Biochemist: The target is the endoribonuclease YbeY from the Patescibacteria group, possibly just one domain of it. What site does the binder cover?

Structural biologist: A patch of strands and the helix beside them, with exposed hydrophobic side chains among charged ones. All the structures and binding outcomes here are computed predictions, not measurements.

Biochemist: The target sequence is: MAKSVNKKNFEILNKTKTNSSIDELVFADVKSAVLGNDYELSLVIVGKNEIRRLNKSYRNVDEATDILSFTVSGKEGEIFLCPEIALKEAPRFGRNYDNFMKFLFIHGLTHLKGFEHSSKMESEEKKTRKKFRV

The starting design, an 82-residue minibinder, is: MSEREEILREVEAILDEPDPPSQLARAKAALAELEPPEPDDDVLIVQLRRNIRRVVRHGRVTPQIRPLVEGIADELAEDVEQ

Predicted starting complex, target first:
Amino acid sequence: MAKSVNKKNFEILNKTKTNSSIDELVFADVKSAVLGNDYELSLVIVGKNEIRRLNKSYRNVDEATDILSFTVSGKEGEIFLCPEIALKEAPRFGRNYDNFMKFLFIHGLTHLKGFEHSSKMESEEKKTRKKFRV
Amino acid sequence: MSEREEILREVEAILDEPDPPSQLARAKAALAELEPPEPDDDVLIVQLRRNIRRVVRHGRVTPQIRPLVEGIADELAEDVEQ
Repeated sequence: MAKSVNKKNFEILNKTKTNSSIDELVFADVKSAVLGNDYELSLVIVGKNEIRRLNKSYRNVDEATDILSFTVSGKEGEIFLCPEIALKEAPRFGRNYDNFMKFLFIHGLTHLKGFEHSSKMESEEKKTRKKFRV
Repeated sequence: MSEREEILREVEAILDEPDPPSQLARAKAALAELEPPEPDDDVLIVQLRRNIRRVVRHGRVTPQIRPLVEGIADELAEDVEQ
């Protein structure tokens, strides 16, 4: 059974049978830097089938994807992350698995912060990636 | 009736309730069955408790909360069928 880590209003849940190999302390630091300690975030590690179902329900796209972000309110959100898809996609971005997982997480956090599909969002993501050497 | 079947029925009743005060009452009842957290709760129960707490906090299943709870219900339904 996967256990959660509840640190700085940040809970990590793994629903897969494999180790995600993420550095949970780094992820917590990144979450705090982008969303602040008071933002309630859940990161859920899922398989292809579950993220495909969520993507169909949420975006009306029946495909597996590497990451989905759900805004619940101005201070609550969830991120679903699929390591299997991320591993396959990482080479396309010139990144190893560990680095790409951080890249995706920063992208999801920036989206939850309220930056959507803009040059400002890309700039904020880049600043965060530089800060954490991603 | 298994624990999973009972939980699924409760979640479906919340999702299908059109009257917000009644929906809130159902969510509160479900949350009382999910509290307090247990060390051996599986991830699905942890997710469910979190999202039912959100329904209670927000007073209803908002459009933002609905897909999260529906996803849990789908997963519960798969577990029950096995």

How do they meet?

Structural biologist: The binder's third helix runs across target Leu13, Val72 and several glutamates. Its fourth helix reaches target Phe70, Phe80 and Arg53. Each trial alters the best design so far, which we call the parent.

Biochemist: Trial 1 makes the replacements D40E and G71N. Do they help or hurt?

Structural biologist: They help, in the prediction, and are carried forward. Gly71 had no stable contact, whereas Asn71 hydrogen-bonds to target Glu50 and Arg53 and rests against Leu54. An amide, both donor and acceptor, suits that mixed charge. Binder Glu75 also gains a salt bridge to target Arg53. Position 40 stays off the interface, so Asn71 is the likelier cause.

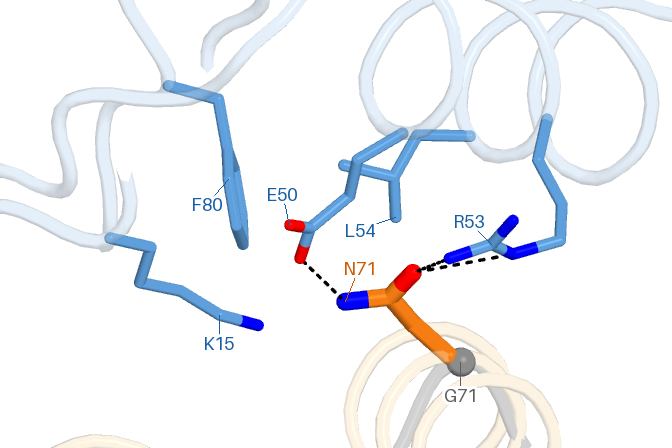
G71N beside target Glu50, Arg53 and Leu54, with the old side chain gray, the new one orange and target residues blue. These views use one predicted model apiece and draw its polar contacts as dashes; only those that persist from model to model count as bonds in the text.

Biochemist: Is trial 2, Q64E with N71G, predicted to improve on the parent?

Structural biologist: No, it is a large step backward. Glycine gives up the asparagine's hydrogen bonds, and binder Glu75 loses its bridge to target Arg53. Glu64 still touches target Val72, as the glutamine did, though its charge may add to the cost.

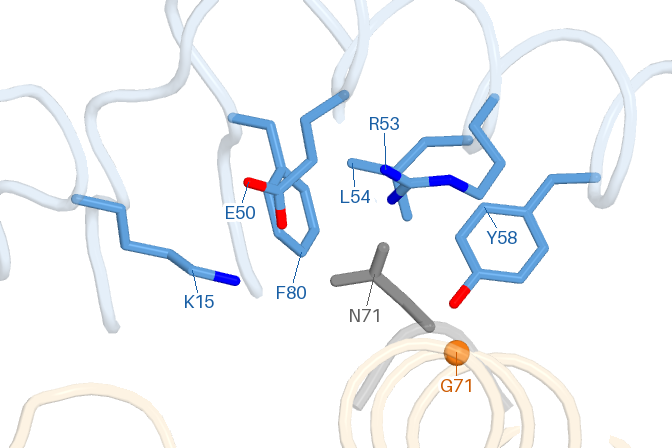
N71G near target Glu50, Arg53 and Leu54.

Biochemist: Would you tag trial 3, R54H with Q64S, as better, worse or a tie?

Structural biologist: Far worse, with no reliable binding mode predicted. Binder Arg54 paired with target Glu78, and both replaced residues lay against target Val72. Shorter side chains may fall short of those partners, and histidine is mostly uncharged.

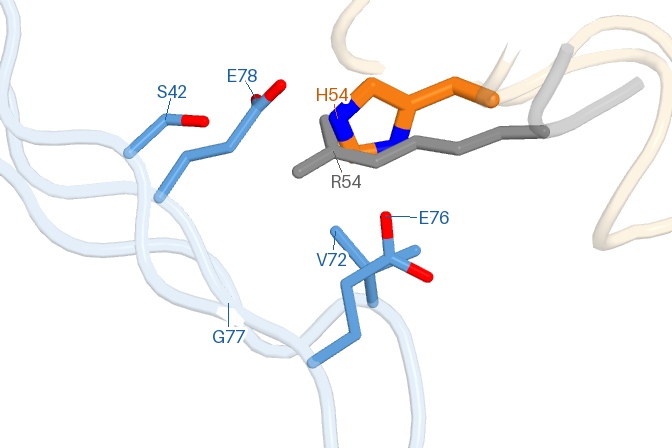
R54H with target Val72, Glu76 and Glu78.

Biochemist: What do P67W and E78W do to binding in trial 4?

Structural biologist: Predicted binding becomes much weaker. Pro67 sat on target Phe70, but the bulky Trp67 meets Tyr58 instead. Trp78 forfeits the salt bridge to target Arg53 and only grazes Lys56. The binder shifts, gaining polar contacts to target Lys15 and Arg53 but pulling its Val43 and Val46 off Leu13.

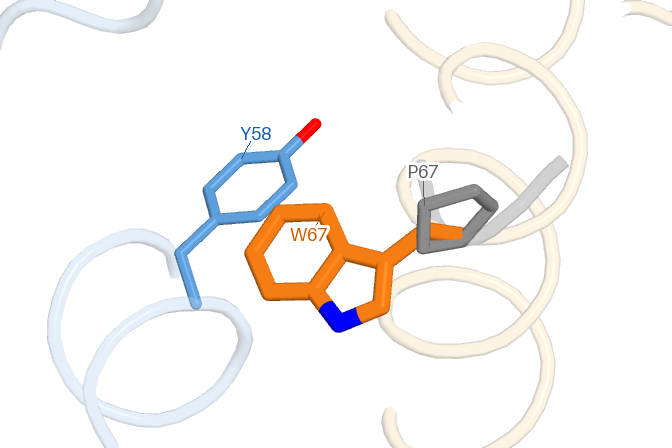
P67W near target Tyr58, with the old binder laid onto the new pose.

Biochemist: Would trial 5's V46I, D74R and E75R disrupt binding?

Structural biologist: Yes, severely, according to the model, which finds no convincing arrangement. Binder Asp74 and Glu75 both paired with target Arg53, and Glu75 also with Lys15. Arginines there would presumably be repelled. The extra bulk of Ile46 at target Leu13 cannot be judged separately.

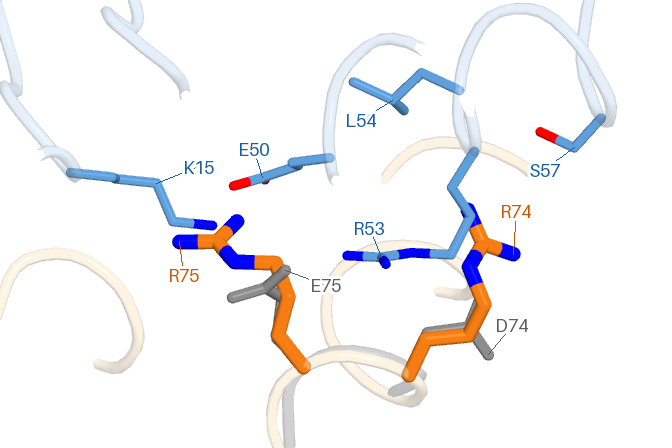
D74R and E75R near target Lys15 and Arg53, with the variant laid onto the parent's pose.

Biochemist: Do R54Y, Q64E and I65L help or hurt in trial 6?

Structural biologist: They are predicted to hurt badly, leaving the binder's placement uncertain. All three original residues touched target Val72, Ile65 only lightly. Removing Arg54's bridge to target Glu78 while adding an acid near this acidic patch may be too much together.

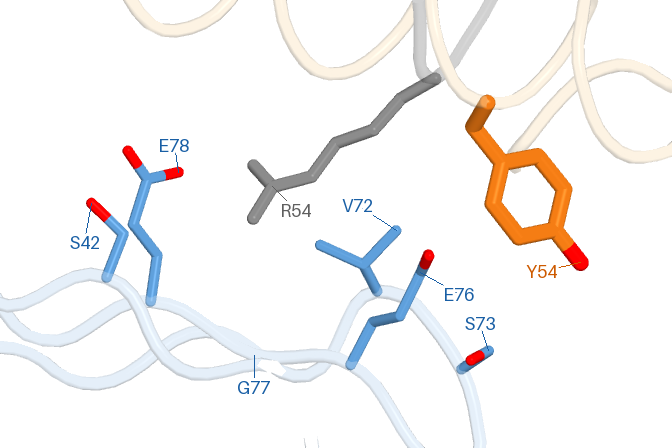
R54Y with target Val72, Glu76 and Glu78.

Biochemist: Is trial 7, Q47K with L68N, expected to beat the parent?

Structural biologist: No, it falls far behind, with no dependable pose. Gln47 hydrogen-bonded to target Lys15, where a lysine would face a like charge. Leu68 nestled against target Phe70 and Phe80, which a polar asparagine should cover poorly. Either could be responsible.

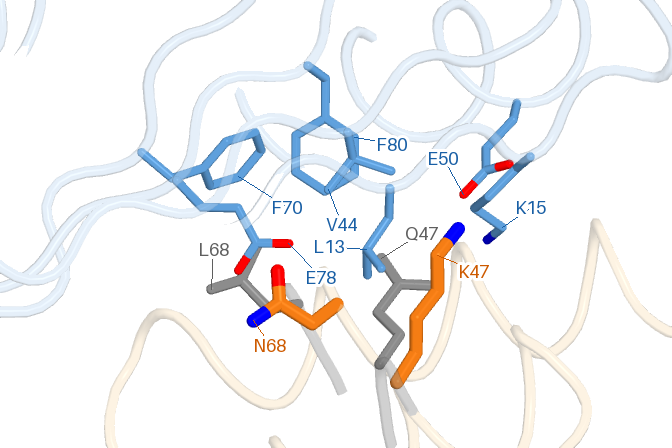
Q47K and L68N near target Lys15, Phe70 and Phe80, with the variant laid onto the parent's pose.

Biochemist: Trial 8 combines R54K, D74A and E78M. Better, worse or tie?

Structural biologist: Better, as computed, so this becomes the parent. Lys54 keeps arginine's contacts with target Val72 and Glu78. Ala74 and Met78 give up salt bridges to target Arg53, though alanine still leans on it. Elsewhere, binder Gln47, Arg50 and His58 gain packing on target Leu13, Glu11 and Val72 respectively, while binder Arg57 loses target Glu40. These mixed changes don't clearly explain the gain.

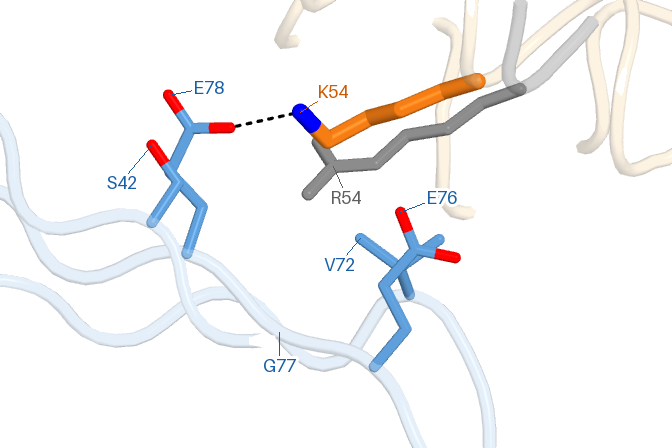
R54K with target Val72 and Glu78.

Biochemist: What is the consequence of D19A and K54Y in trial 9?

Structural biologist: Modelled binding becomes much weaker, and the binder sits differently. Tyr54 touches target Val72 and Ser73 but has nothing in place of lysine's bridge to target Glu78. Position 19 makes no lasting contact either way, so suspicion falls on the tyrosine in this setting.

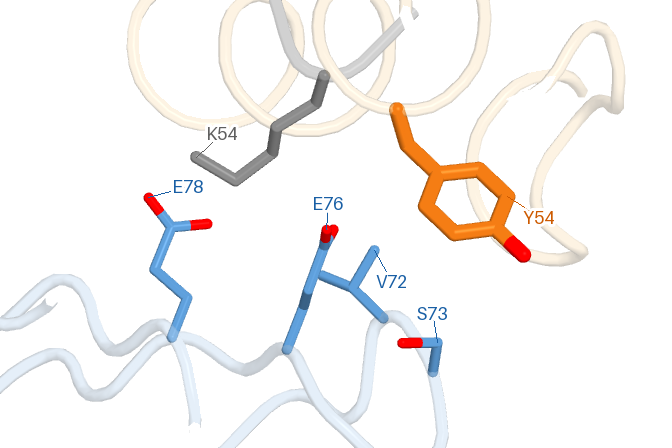
K54Y with target Val72, Ser73 and Glu78.

Biochemist: Would R50Q, R57N and L68K disrupt binding in trial 10?

Structural biologist: Yes, the prediction is far poorer and settles on no trustworthy complex. Neutral amides cannot reproduce the salt bridges from binder Arg50 to target Glu11 and from Arg57 to target Glu76. Lys68 also brings a charge to the target's phenylalanines. Any of these could contribute.

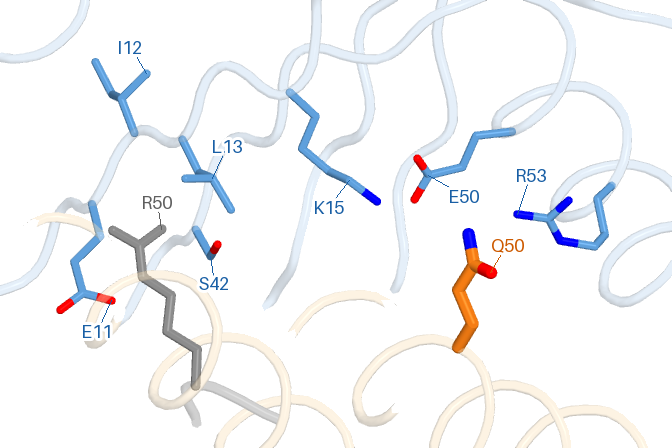
R50Q near target Glu11 and Ser42, with the variant laid onto the parent's pose.

Biochemist: Trial 11 has R53K, R57D and Q64E. Help or hurt?

Structural biologist: They hurt greatly in the model, and the binder adopts another pose. Asp57 loses arginine's bridge to target Glu76, plausibly through repulsion. Glu64 now only brushes target Val72, and binder position 53 loses its faint contact with target Glu11.

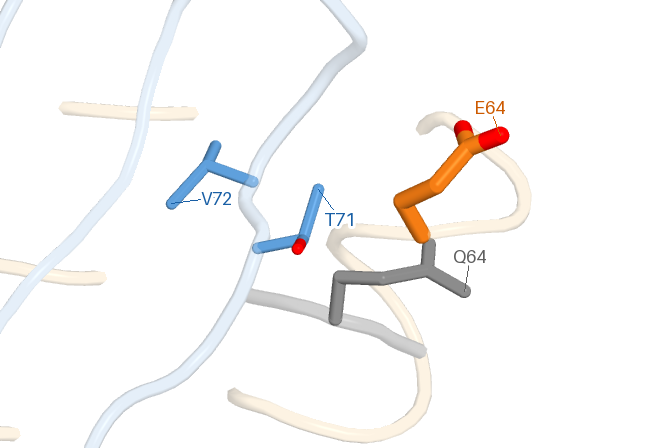
Q64E beside target Thr71 and Val72.

Biochemist: Do R57K and N71D, in trial 12, make a predicted improvement?

Structural biologist: No, a major setback, without a well-defined pose. Both look conservative, but aspartate lacks the amide donor of Asn71 and puts a negative charge beside target Glu50. Lys57 keeps its charge yet may not reach target Glu76 as arginine did.

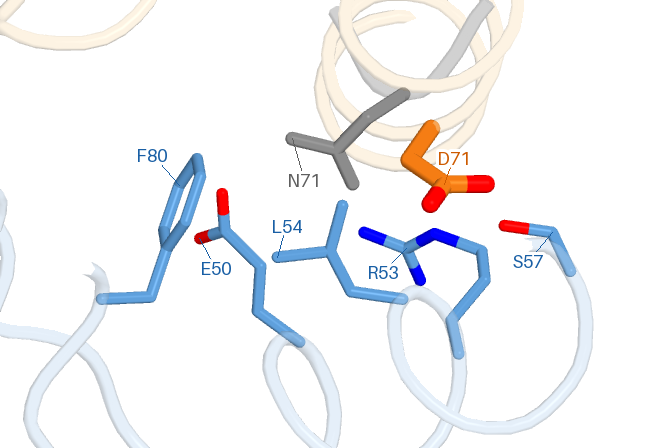
N71D near target Glu50, Arg53 and Leu54, with the variant laid onto the parent's pose.

Biochemist: How would you tag trial 13, with A30L, K54Y and E75S?

Structural biologist: Far worse, by prediction, with the binder repositioned. Tyr54 again lies on target Val72 and Ser73 without engaging Glu78. Ser75 trades bridges to target Lys15 and Arg53 for a hydrogen bond to Ser57. Leu30 stays clear of the target.

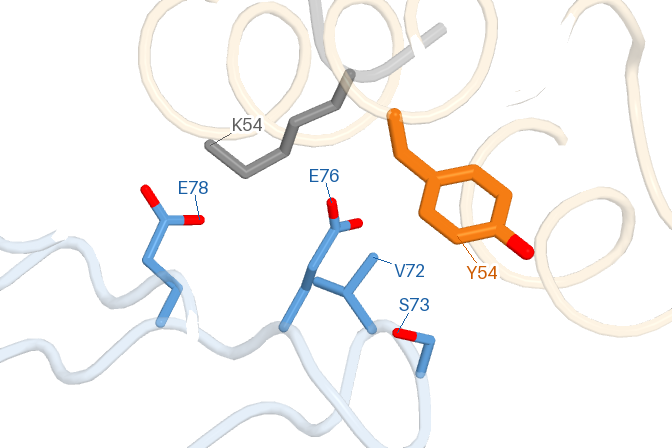
K54Y with target Val72, Ser73 and Glu78.

Biochemist: What do K54Y and M78E do to binding in trial 14?

Structural biologist: Predicted binding becomes stronger, and both are kept. This time Tyr54 lies across target Val72, Glu76 and Glu78, hydrogen-bonding to Glu78 in place of lysine's salt bridge. The binder's own Glu78 restores its bridge to target Arg53, and binder Arg57 regains target Glu40, although binder His58 and Ile65 leave Val72. Perhaps the restored bridge steadies a pose that suits tyrosine. It is no guarantee, since trial 6 also had both residues, alongside other replacements.

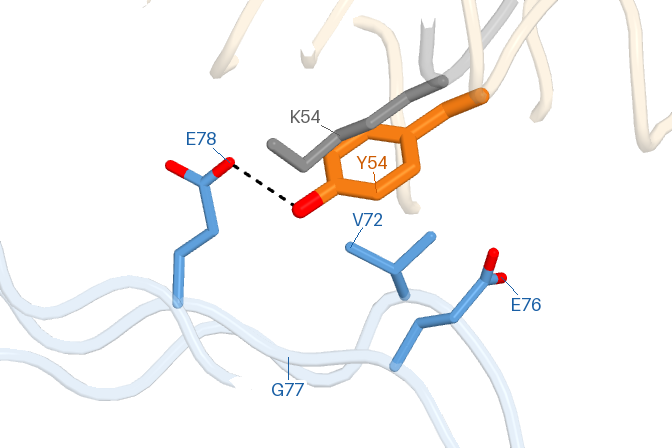
K54Y with target Val72, Glu76 and Glu78.

Biochemist: Would E33R, P37L and E75S disrupt binding in trial 15?

Structural biologist: No, they enhance predicted binding and give the next parent. Ser75 hydrogen-bonds to target Lys15 and Arg53, the glutamate's former partners, without placing a negative charge near target Glu50. The backbone of binder Asn71 also gains a hydrogen bond to that arginine. Relief of repulsion is plausible, but Arg33 and Leu37, though off the interface, could contribute. Serine's different showing in trial 13 suggests it depends on the pose.

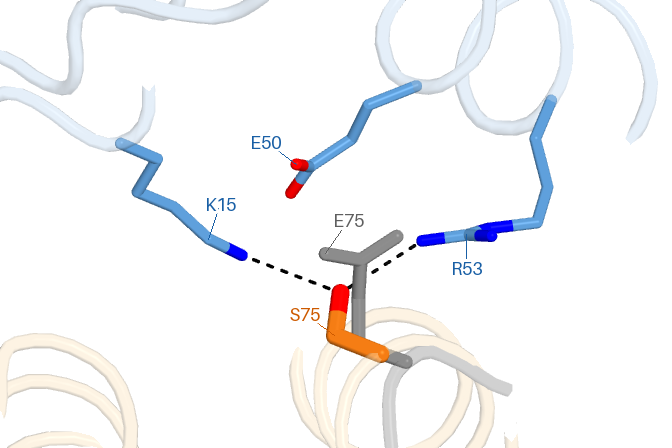
E75S among target Lys15, Glu50 and Arg53.

Biochemist: Do V46A, N51R and Q64E help or hurt in trial 16?

Structural biologist: They are predicted to hurt a great deal. Ala46 still touches target Leu13, Glu64 still touches Val72, and Arg51 turns a hydrogen bond with target Glu78 into a salt bridge. Binder Asn71 loses some packing on target Glu50, but the contacts hardly explain so large a drop.

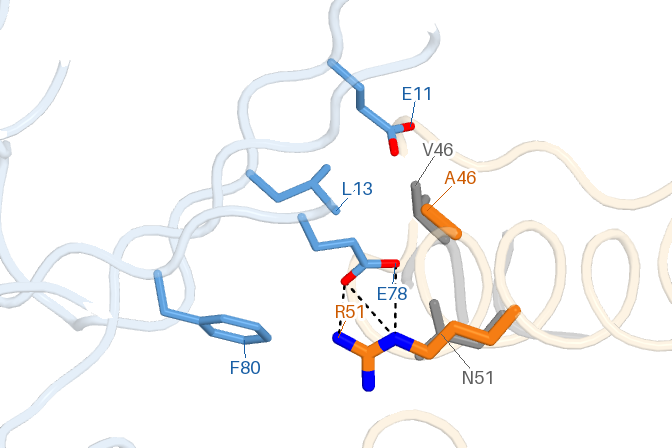
V46A and N51R with target Leu13 and Glu78.

Biochemist: Is trial 17, Q64K with L68V, expected to improve on the parent?

Structural biologist: No, it is much poorer. Lys64 only skims target Phe70, Thr71 and Val72. The shorter Val68 keeps both target phenylalanines but no longer reaches Glu78. Binder Tyr54 loses its hydrogen bond to that glutamate, and Asn71 its backbone bond to target Arg53, suggesting a looser fit overall.

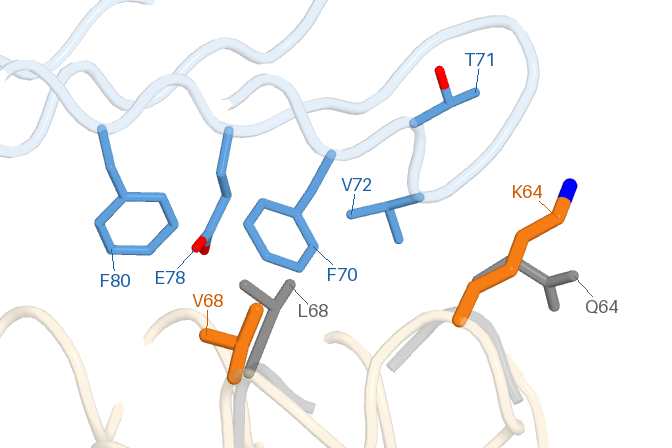
Q64K and L68V with target Phe70, Val72, Glu78 and Phe80.

Biochemist: Trial 18 pairs R50K with E78R. Better, worse or tie?

Structural biologist: Far worse in the model, with no credible docking. Binder Arg50 bridged to target Glu11 and rested on Ser42, which lysine may not match. At binder position 78, arginine replaces attraction to target Arg53 with likely repulsion, though the two effects are not separated.

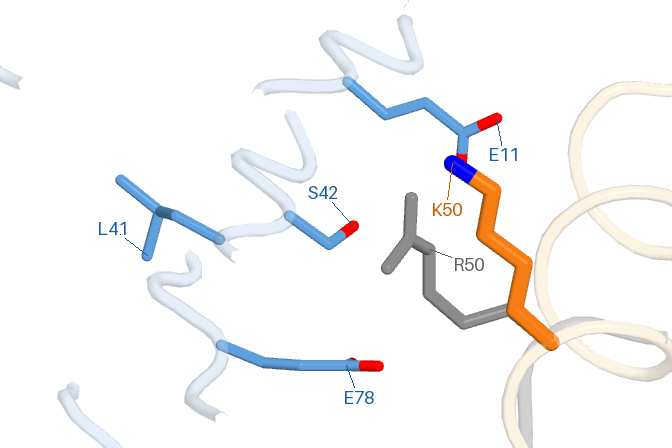
R50K near target Glu11 and Ser42, with the variant laid onto the parent's pose.

Biochemist: Which design comes out best overall?

Structural biologist: The one from trial 15, predicted to be far better than the start, with a confidently modelled interface. It carries E33R, P37L, D40E, R54Y, G71N, D74A and E75S.

Its sequence is: MSEREEILREVEAILDEPDPPSQLARAKAALARLEPLEPEDDVLIVQLRRNIRYVVRHGRVTPQIRPLVENIAASLAEDVEQ

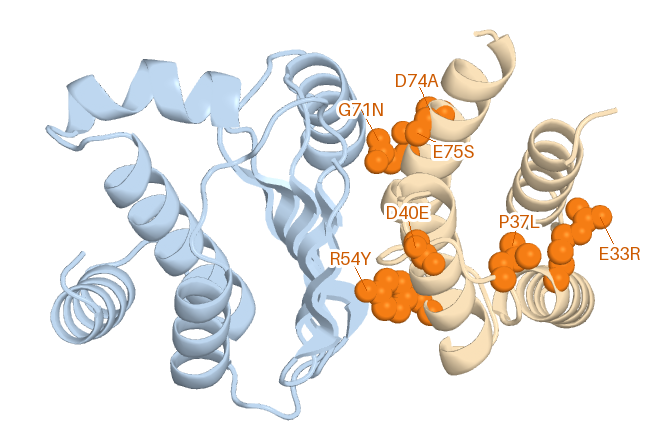
The whole final complex, with the target pale blue, the binder pale orange and side chains that differ from the start as orange spheres.

Biochemist: So what does this target want from a binder?

Structural biologist: The predictions favor hydrophobic cover with polar partners around it. Binder Val43 and Val46 cover target Leu13, while Pro67 and Leu68 sit on Phe70, the leucine also reaching Phe80. Binder Arg50 and Arg57 pair with target Glu11, Glu40 and Glu76. Neutral Gln47, Asn51 and His58 hydrogen-bond to target Lys15, Glu78 and Glu76 respectively. Binder position 54 should span target Val72 and Glu78, with lysine or arginine, or with tyrosine when the pose allows its hydrogen bond.

Along the target's helix, where Glu50 and Arg53 mix charges, the predictions favor neutral polar residues such as binder Asn71 and Ser75, with small Ala74 and an acid at 78 facing the arginine.

They disfavor arginines facing target Arg53, an acid at binder 57 or 71, tryptophans at 67 and 78, and smaller or polar residues at 68. Every variant replacing binder Gln64, which rests on target Val72, also fared much worse. Because replacements always came in groups, these preferences remain inferences.